User: The target is the putative 8-oxo-dGTP diphosphatase YtkD from Jeotgalicoccus: MKTFTDFEGRRVTLENSYVENTKHVLIIPKFNGQFLLTKHKERGVEFPGGKVDEGESLVEGAQRELYEETGGLVGNLHFVGTYTVHDDEETFSKAAFCCNIERLDELKHYYETHGPMLVDDIDDIADDDKSLLLKDDCIVYLYNEVRENGCQ

The starting 69-residue minibinder is: NNKIYTSSQLIEFFRSLIKGFDDAETLEDKGAYIARLKRELAEETNPSLQEVYRVAIRVLEPELKYLEQ

Computed backbone of the complex, before any changes:
């Protein structure tokens, strides 16, 4: 288990197992050697993700969010950890996955985002364009693990 | 049945489900199409195909609501 601190001073833990009642997903996708991000209309550039629907599995939700936000299609997602933010009275968790995109379809619209963005490295993204999530130490740690070790 | 599908086969199946919705001409036909997918899911026994159906239906239902605005 690894520990981080977020921008608000909250304790963040990362563990290699699923956590009960996890309702959010985060996906670190690669496509043709680049990383696939979204341009969230309010938050900025970040990795795709979101809340799973009632009765939806974490894997199904990750596949859906990835498709809806980017047009990305995969046969397999690889679990990389559960990211938990600890607050005094309230905690929440995200199941993090990585994947190698097999097909990237252009969609008619991307709802909460302006669509996909491909980068060689997240450091190529202007700091002012990055969402707070893309600057989060735990998410950057996960990104560097995928970048250095691959998604397999 | 426990037939194993490749990633490419599952992706093309998913895309065919989306195409069927796109090809339906009216909002009524698109709604009937989703209802048909739900019936097909109820009869499907292969877990990988069930997963594709569930993801497609969850993509298409909000799309229909978006188009109805």
């Amino acid at each position: 288990m690894k520990t981080f601190t977020d921008f608000e001073g909250r304790r963040v833990t990362l563990e290699n197992s699923y956590v009960e009642n996890t309702k959010h997903v985060l996906i670190i996708p690669k496509f043709n050697g680049q990383f696939l991000l979204t341009k969230h209309k309010e938050r900025g550039v970040e990795f795709p993700g979101g809340k799973v629907d009632e009765g939806e599995s974490l894997v199904e939700g990750a596949q859906r969010e990835l498709y809806e936000e980017t047009g990305g299609l995969v046969g397999n997602l690889h679990f990389v950890g559960t990211y938990t933010v600890h607050d005094d009275e309230e905690t929440f968790s995200k199941a993090a996955f990585c994947c190698n995109i097999e097909r990237l379809d252009e969609l008619k619209h991307y709802y909460e985002t302006h669509g996909p963005m491909l980068v060689d490295d997240i450091d190529d993204i202007a700091d002012d364009d990055k969402s707070l999530l893309l600057k989060d130490d735990c998410i950057v740690y996960l990104y560097n693990e995928v970048r250095e070790n691959g998604c397999q | 049945n426990n037939k194993i599908y490749t990633s490419s086969q599952l992706i093309e199946f998913f895309r065919s489900l989306i195409k069927g919705f796109d090809d339906a001409e009216t909002l009524e036909d698109k709604g009937a199409y989703i209802a048909r997918l739900k019936r097909e899911l109820a009869e499907e026994t292969n877990p990988s195909l069930q997963e594709v159906y569930r993801v497609a239906i969850r993509v298409l239902e909000p799309e229909l609501k978006y188009l109805e605005q």

Where do they meet?

Advisor: The binder's helix 1 lies against target Y67, L73, V74 and E102, R103 and D105. Its helix 3 runs from the acidic stretch around target E56 and E60, past R64 and Y67, to H109 and Y111. All structures and outcomes here are computed predictions, with nothing measured in an assay.

User: Mutations are to the binder, and the parent sequence is the best so far. For the first trial, does I11Y bind better or worse?

Advisor: Far worse, by prediction. I11 nestles against target L73, V74 and E102, whereas the tyrosine variant cannot be placed reliably. The ring may be too bulky here.

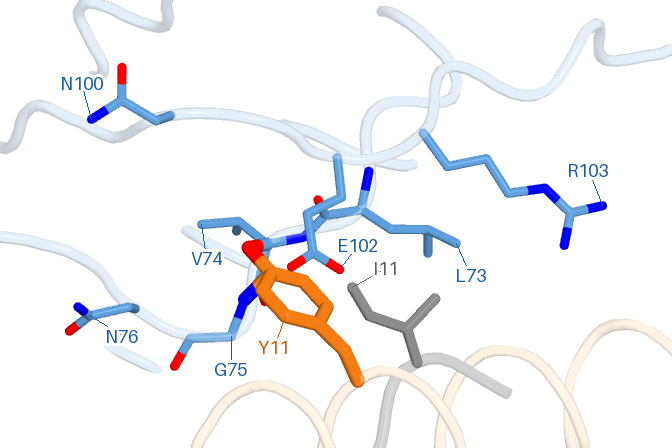
I11Y near target L73, V74 and E102, with the old side chain gray, the new one orange and target residues blue. The close-ups each come from a single predicted structure, whose polar contacts are dashed; the description keeps to bonds found in a majority of the models.

User: Does binding rise after E51T?

Advisor: Yes, predicted binding rises. E51 puts a negative charge beside target E60, and threonine keeps the contact while probably relieving the repulsion. Binder R58 also gains contact with target R64 but loses its hydrogen bond to the target's E54 backbone. E51T joins the parent sequence.

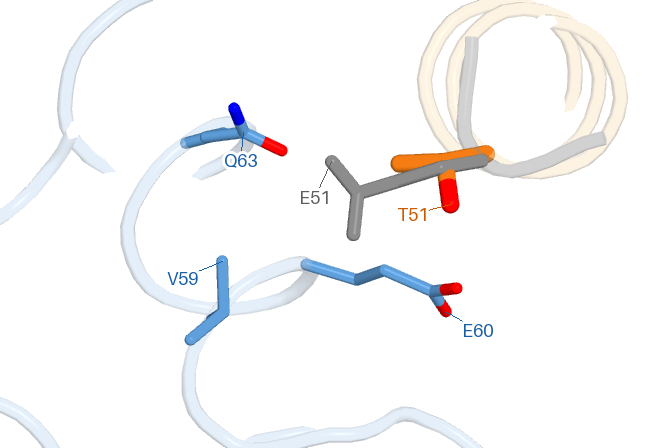
E51T beside target E60 and Q63.

User: How does F14Y change binding?

Advisor: It sharply erodes predicted binding. F14 rests on target Y67 and L73, and with tyrosine no dependable complex emerges. The added hydroxyl may be hard to accommodate on this greasy patch.

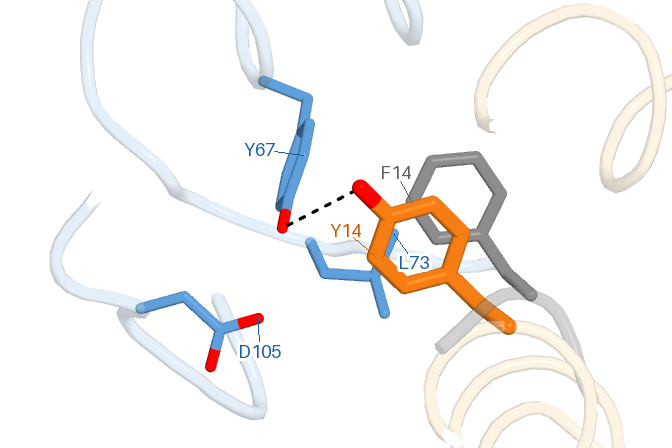
F14Y near target Y67, L73 and D105.

User: Is F14L with L67T better or worse?

Advisor: Far worse in the model, with the binder's position uncertain. Binder L67 has no consistent target contact, so losing the ring against target Y67 and L73 is the likelier cause, though L67T could disturb the binder's own fold.

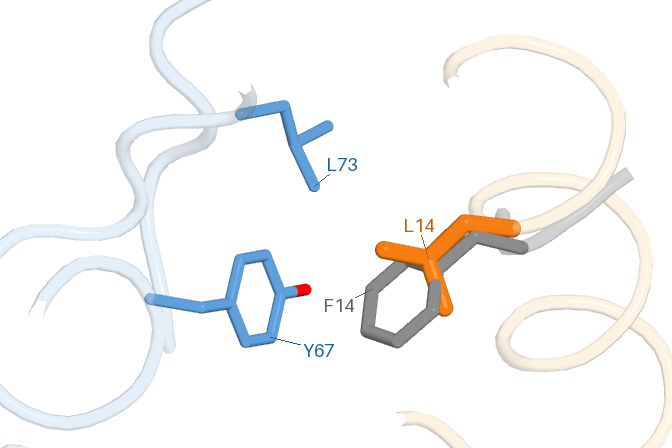
F14L beside target Y67 and L73.

User: Does R54D raise binding?

Advisor: No, computed binding falls steeply. R54 forms a salt bridge with target E60, while aspartate sets like charges together. Binder R58 loses its bridge to E60 too. This acidic spot appears to favor a positive partner.

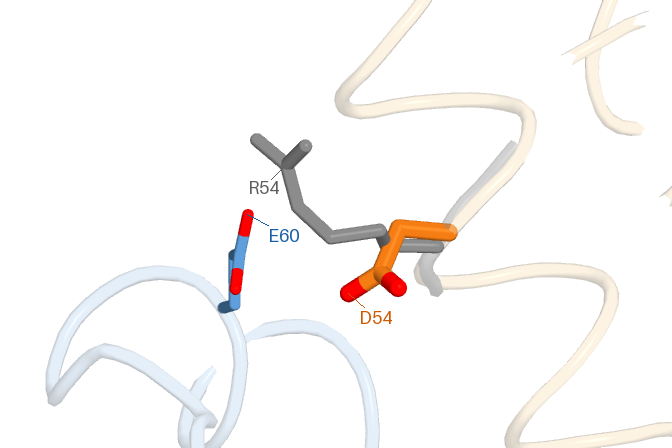
R54D beside target E60.

User: What do E63P and Y66E do together?

Advisor: They greatly weaken predicted binding. Binder 63 loses its hydrogen bond to target Y111, and 66 no longer leans on target H109 and Y111. Binder R58 gains a salt bridge to target E56. Proline may also distort helix 3, so either mutation could be responsible.

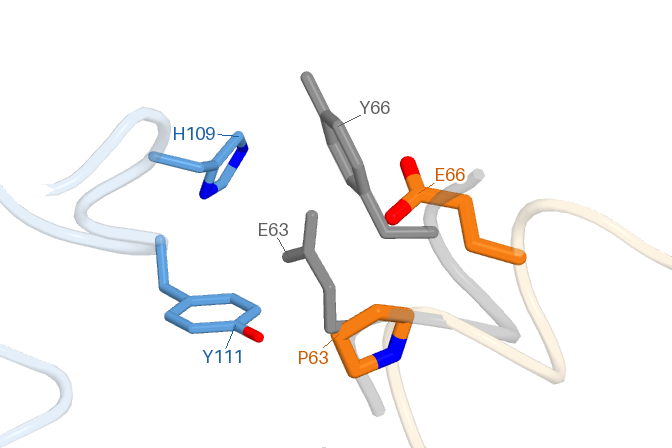
E63P and Y66E near target H109 and Y111.

User: Would T51E with E63A bind better or worse?

Advisor: Far worse, the model predicts, and it finds no convincing arrangement. T51E restores the negative charge beside target E60, while E63A removes the side chain that hydrogen-bonds to target Y111. Their shares cannot be separated.

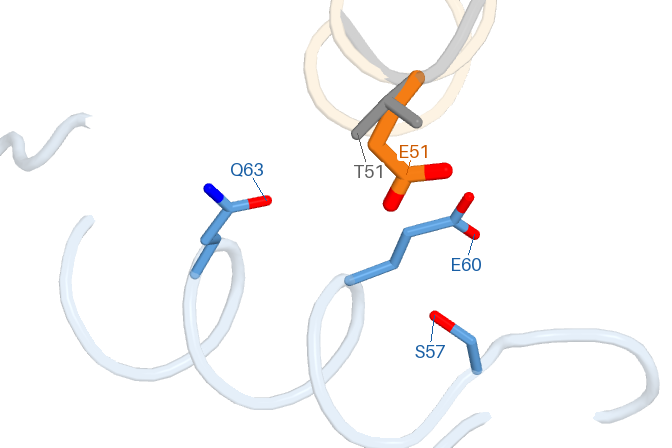
T51E overlaid on the parent's pose, near target S57, E60 and Q63.

User: Does binding rise with V55S?

Advisor: No, the prediction is a large drop. V55 sits against target E60, Q63 and R64, but serine makes no lasting contact, and binder R54 loses its packing against E60. Hydrogen bonds appear elsewhere, yet a small polar residue apparently cannot replace valine's nonpolar bulk.

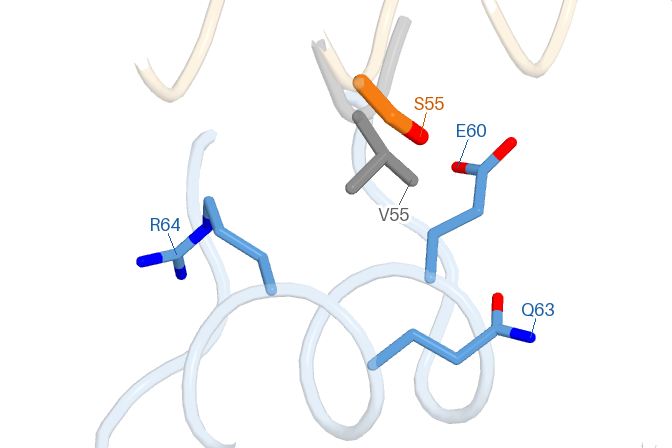
V55S near target E60, Q63 and R64.

User: What is the effect of S7L with I11E?

Advisor: Predicted binding suffers badly, and no trustworthy placement remains. S7L removes the hydroxyl that bonds to target E102. I11E puts an acid beside that glutamate and the nonpolar target L73 and V74. Either could hurt.

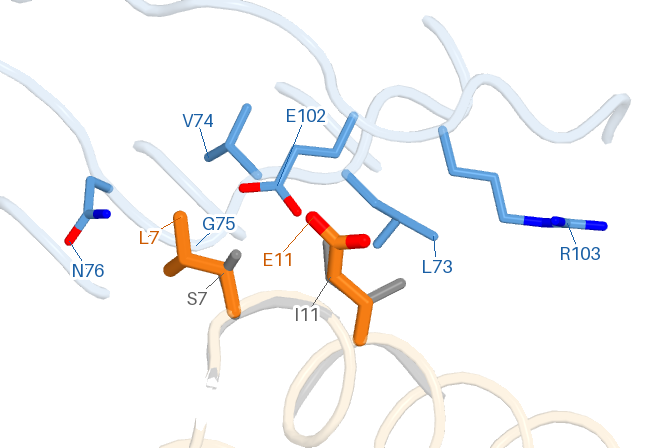
S7L and I11E overlaid on the parent's pose, near target L73, V74 and E102.

User: Is I11W better or worse than the parent sequence?

Advisor: Far worse, as computed. Tryptophan still reaches target L73, E102 and R103 but loses V74, and binder R15 stops packing against target D105. As with tyrosine, a large ring seems to fit poorly.

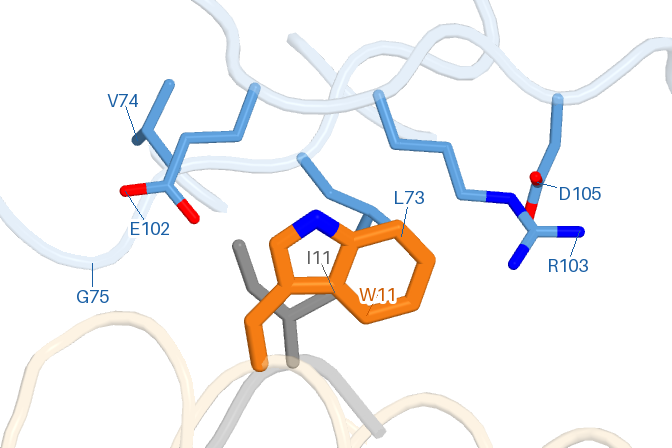
I11W near target L73, V74, E102 and R103.

User: Does F14M increase binding?

Advisor: No, predicted binding falls. Methionine only grazes target Y67 and L73, where phenylalanine sits firmly. Being hydrophobic seems insufficient without the flat ring.

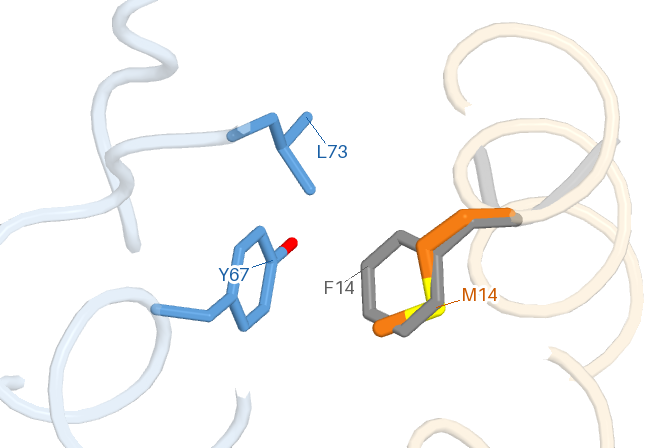
F14M beside target Y67 and L73.

User: How do I11V and R15M change binding?

Advisor: They erode modelled binding, despite new contacts along helix 1. Valine keeps isoleucine's partners. Methionine keeps arginine's packing and removes a like charge near target R103, but gives up the salt bridge to target D105. That loss is a plausible cause, though not isolated.

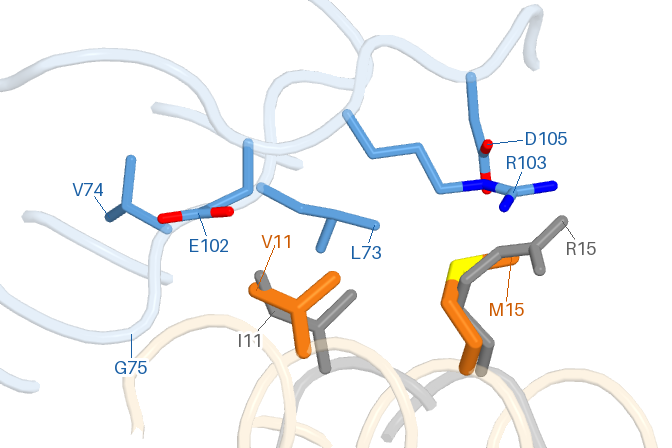
I11V and R15M near target L73, R103 and D105.

User: Does T51S with P62K bind better or worse?

Advisor: Better; predicted binding improves. Serine hydrogen-bonds to target E60, where threonine only packs. P62 hardly reaches target Y111, whereas lysine lies against it and forms salt bridges with target E68 and E112. Binder R58 also trades its bridge to target E60 for one to E56. Both mutations suit acidic surroundings, and neither earns sole credit. Both enter the parent sequence.

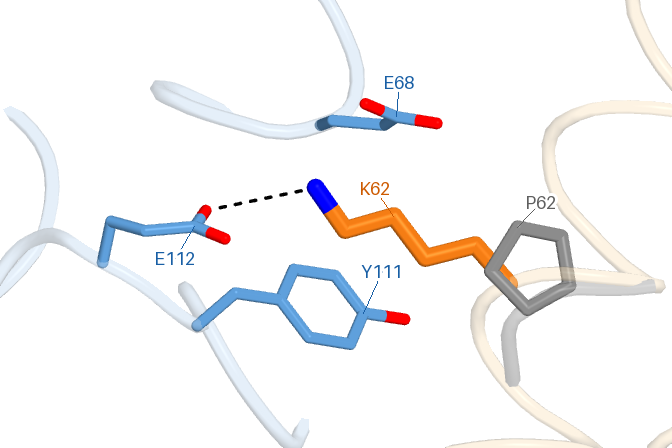
P62K near target E68, Y111 and E112.

User: Does binding rise after V55L with V59W?

Advisor: No, it falls sharply in the prediction. Tryptophan extends beyond valine's contact with target Y67 to E68, L107 and Y111, while leucine swaps target E60 for Q63. Binder R54 loses packing against E60, and binder R58 its bridge to target D53. The extra bulk may displace helix 3.

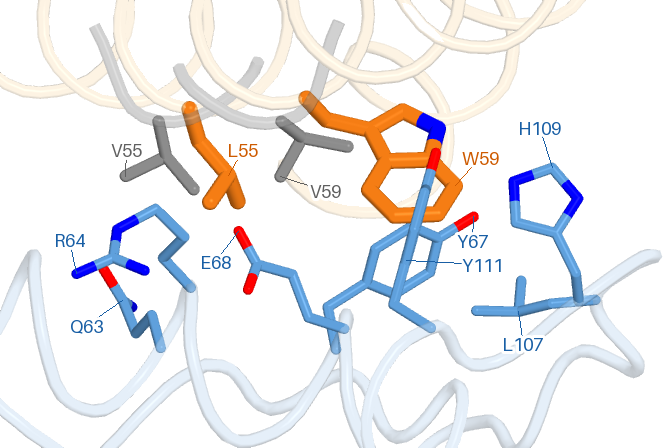
V55L and V59W near target Q63, R64, Y67 and Y111.

User: What does E63Y do?

Advisor: It leaves predicted binding about as is, so the parent sequence stays. Glutamate's hydrogen bonds to target H109 and Y111 give way to a backbone hydrogen bond with Y111, and binder K62 loses its bridge to target E112. Those lost contacts seem dispensable here.

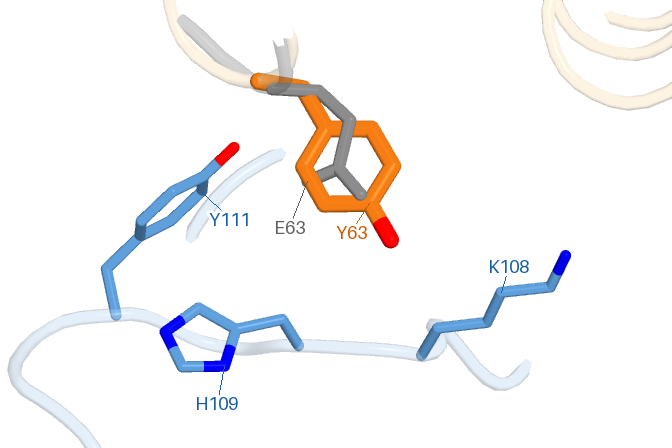
E63Y near target K108, H109 and Y111.

User: Is R58Q with K62E better or worse?

Advisor: Worse; predicted binding drops. Glutamine keeps only the contact with target R64, losing the salt bridges to target D53 and E56 and the hydrogen bond to the target's E54 backbone. Binder E62 still touches target Y111 but cannot pair with E68 or E112. Losing positive charge probably matters, at one position or both.

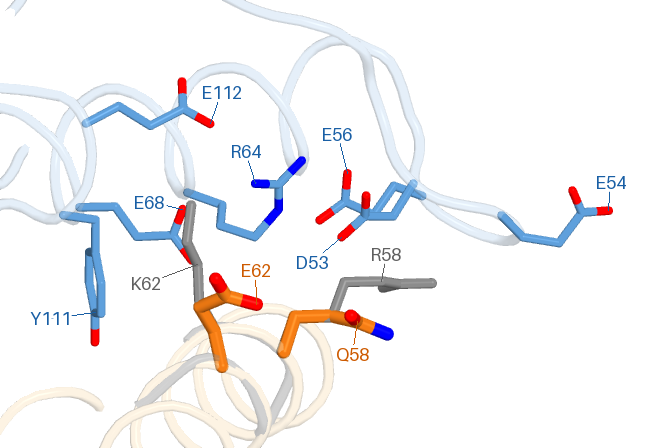
R58Q and K62E near target D53, E56, E68 and E112.

User: Does L17I with E63A raise binding?

Advisor: No, computed binding stays about level. Neither residue at binder 17 engages the target steadily, and A63 makes a backbone hydrogen bond to target Y111. This hints that T51E drives the drop when paired with E63A, although that trial has a different parent sequence.

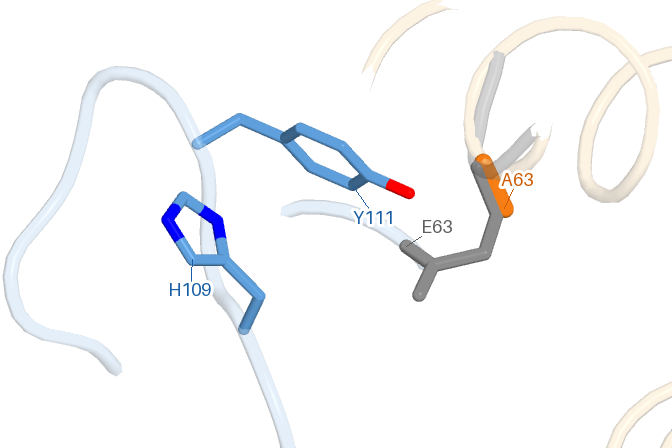
E63A beside target H109 and Y111.

User: How does E63L change binding?

Advisor: Predicted binding is essentially unchanged. Leucine merely brushes target H109 and Y111, again suggesting that glutamate's hydrogen bonds to them add little.

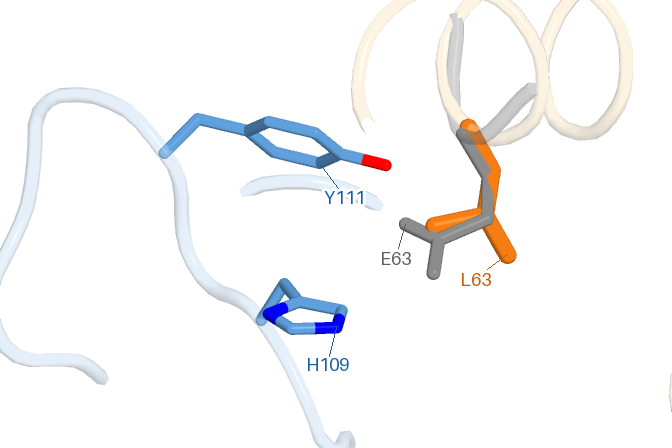
E63L beside target H109 and Y111.

User: Which design is best overall?

Advisor: The one from the T51S and P62K trial, which differs from the start by E51S and P62K. It is predicted to bind far better than the start, with a confidently modelled interface: NNKIYTSSQLIEFFRSLIKGFDDAETLEDKGAYIARLKRELAEETNPSLQSVYRVAIRVLEKELKYLEQ

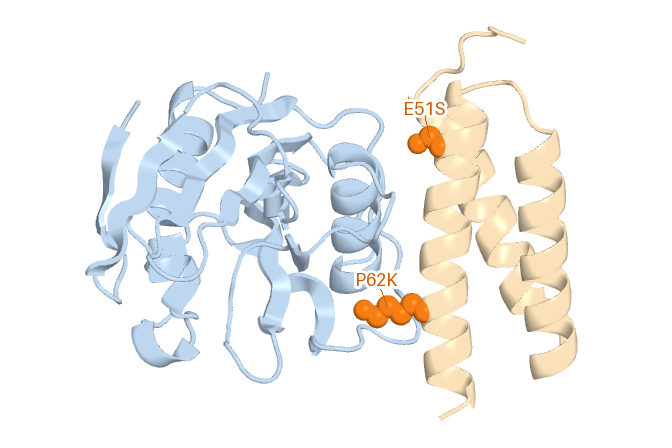
The final complex, with the target pale blue, the binder pale orange and side chains that differ from the start as orange spheres.

User: What does this target want from a binder?

Advisor: The predictions favor closely fitted nonpolar side chains: isoleucine at binder 11 against target L73 and V74, phenylalanine at 14 against Y67 and L73, and valine at 55 against E60 and R64. They also favor positive charge facing the target's acids, with binder R54 at E60, and a small hydroxyl side chain at 51.

Evidence from paired mutations supports binder R15 at target D105, R58 at D53 and E56, and K62 at E68 and E112. Binder S7, V59 and Y66 are likewise worth keeping, though never tested alone. Position 63 tolerates tyrosine, alanine and leucine.

The predictions argue against acids at 51 or 54, large rings at 11, replacing F14, serine at 55, and enlarging 55 and 59 together.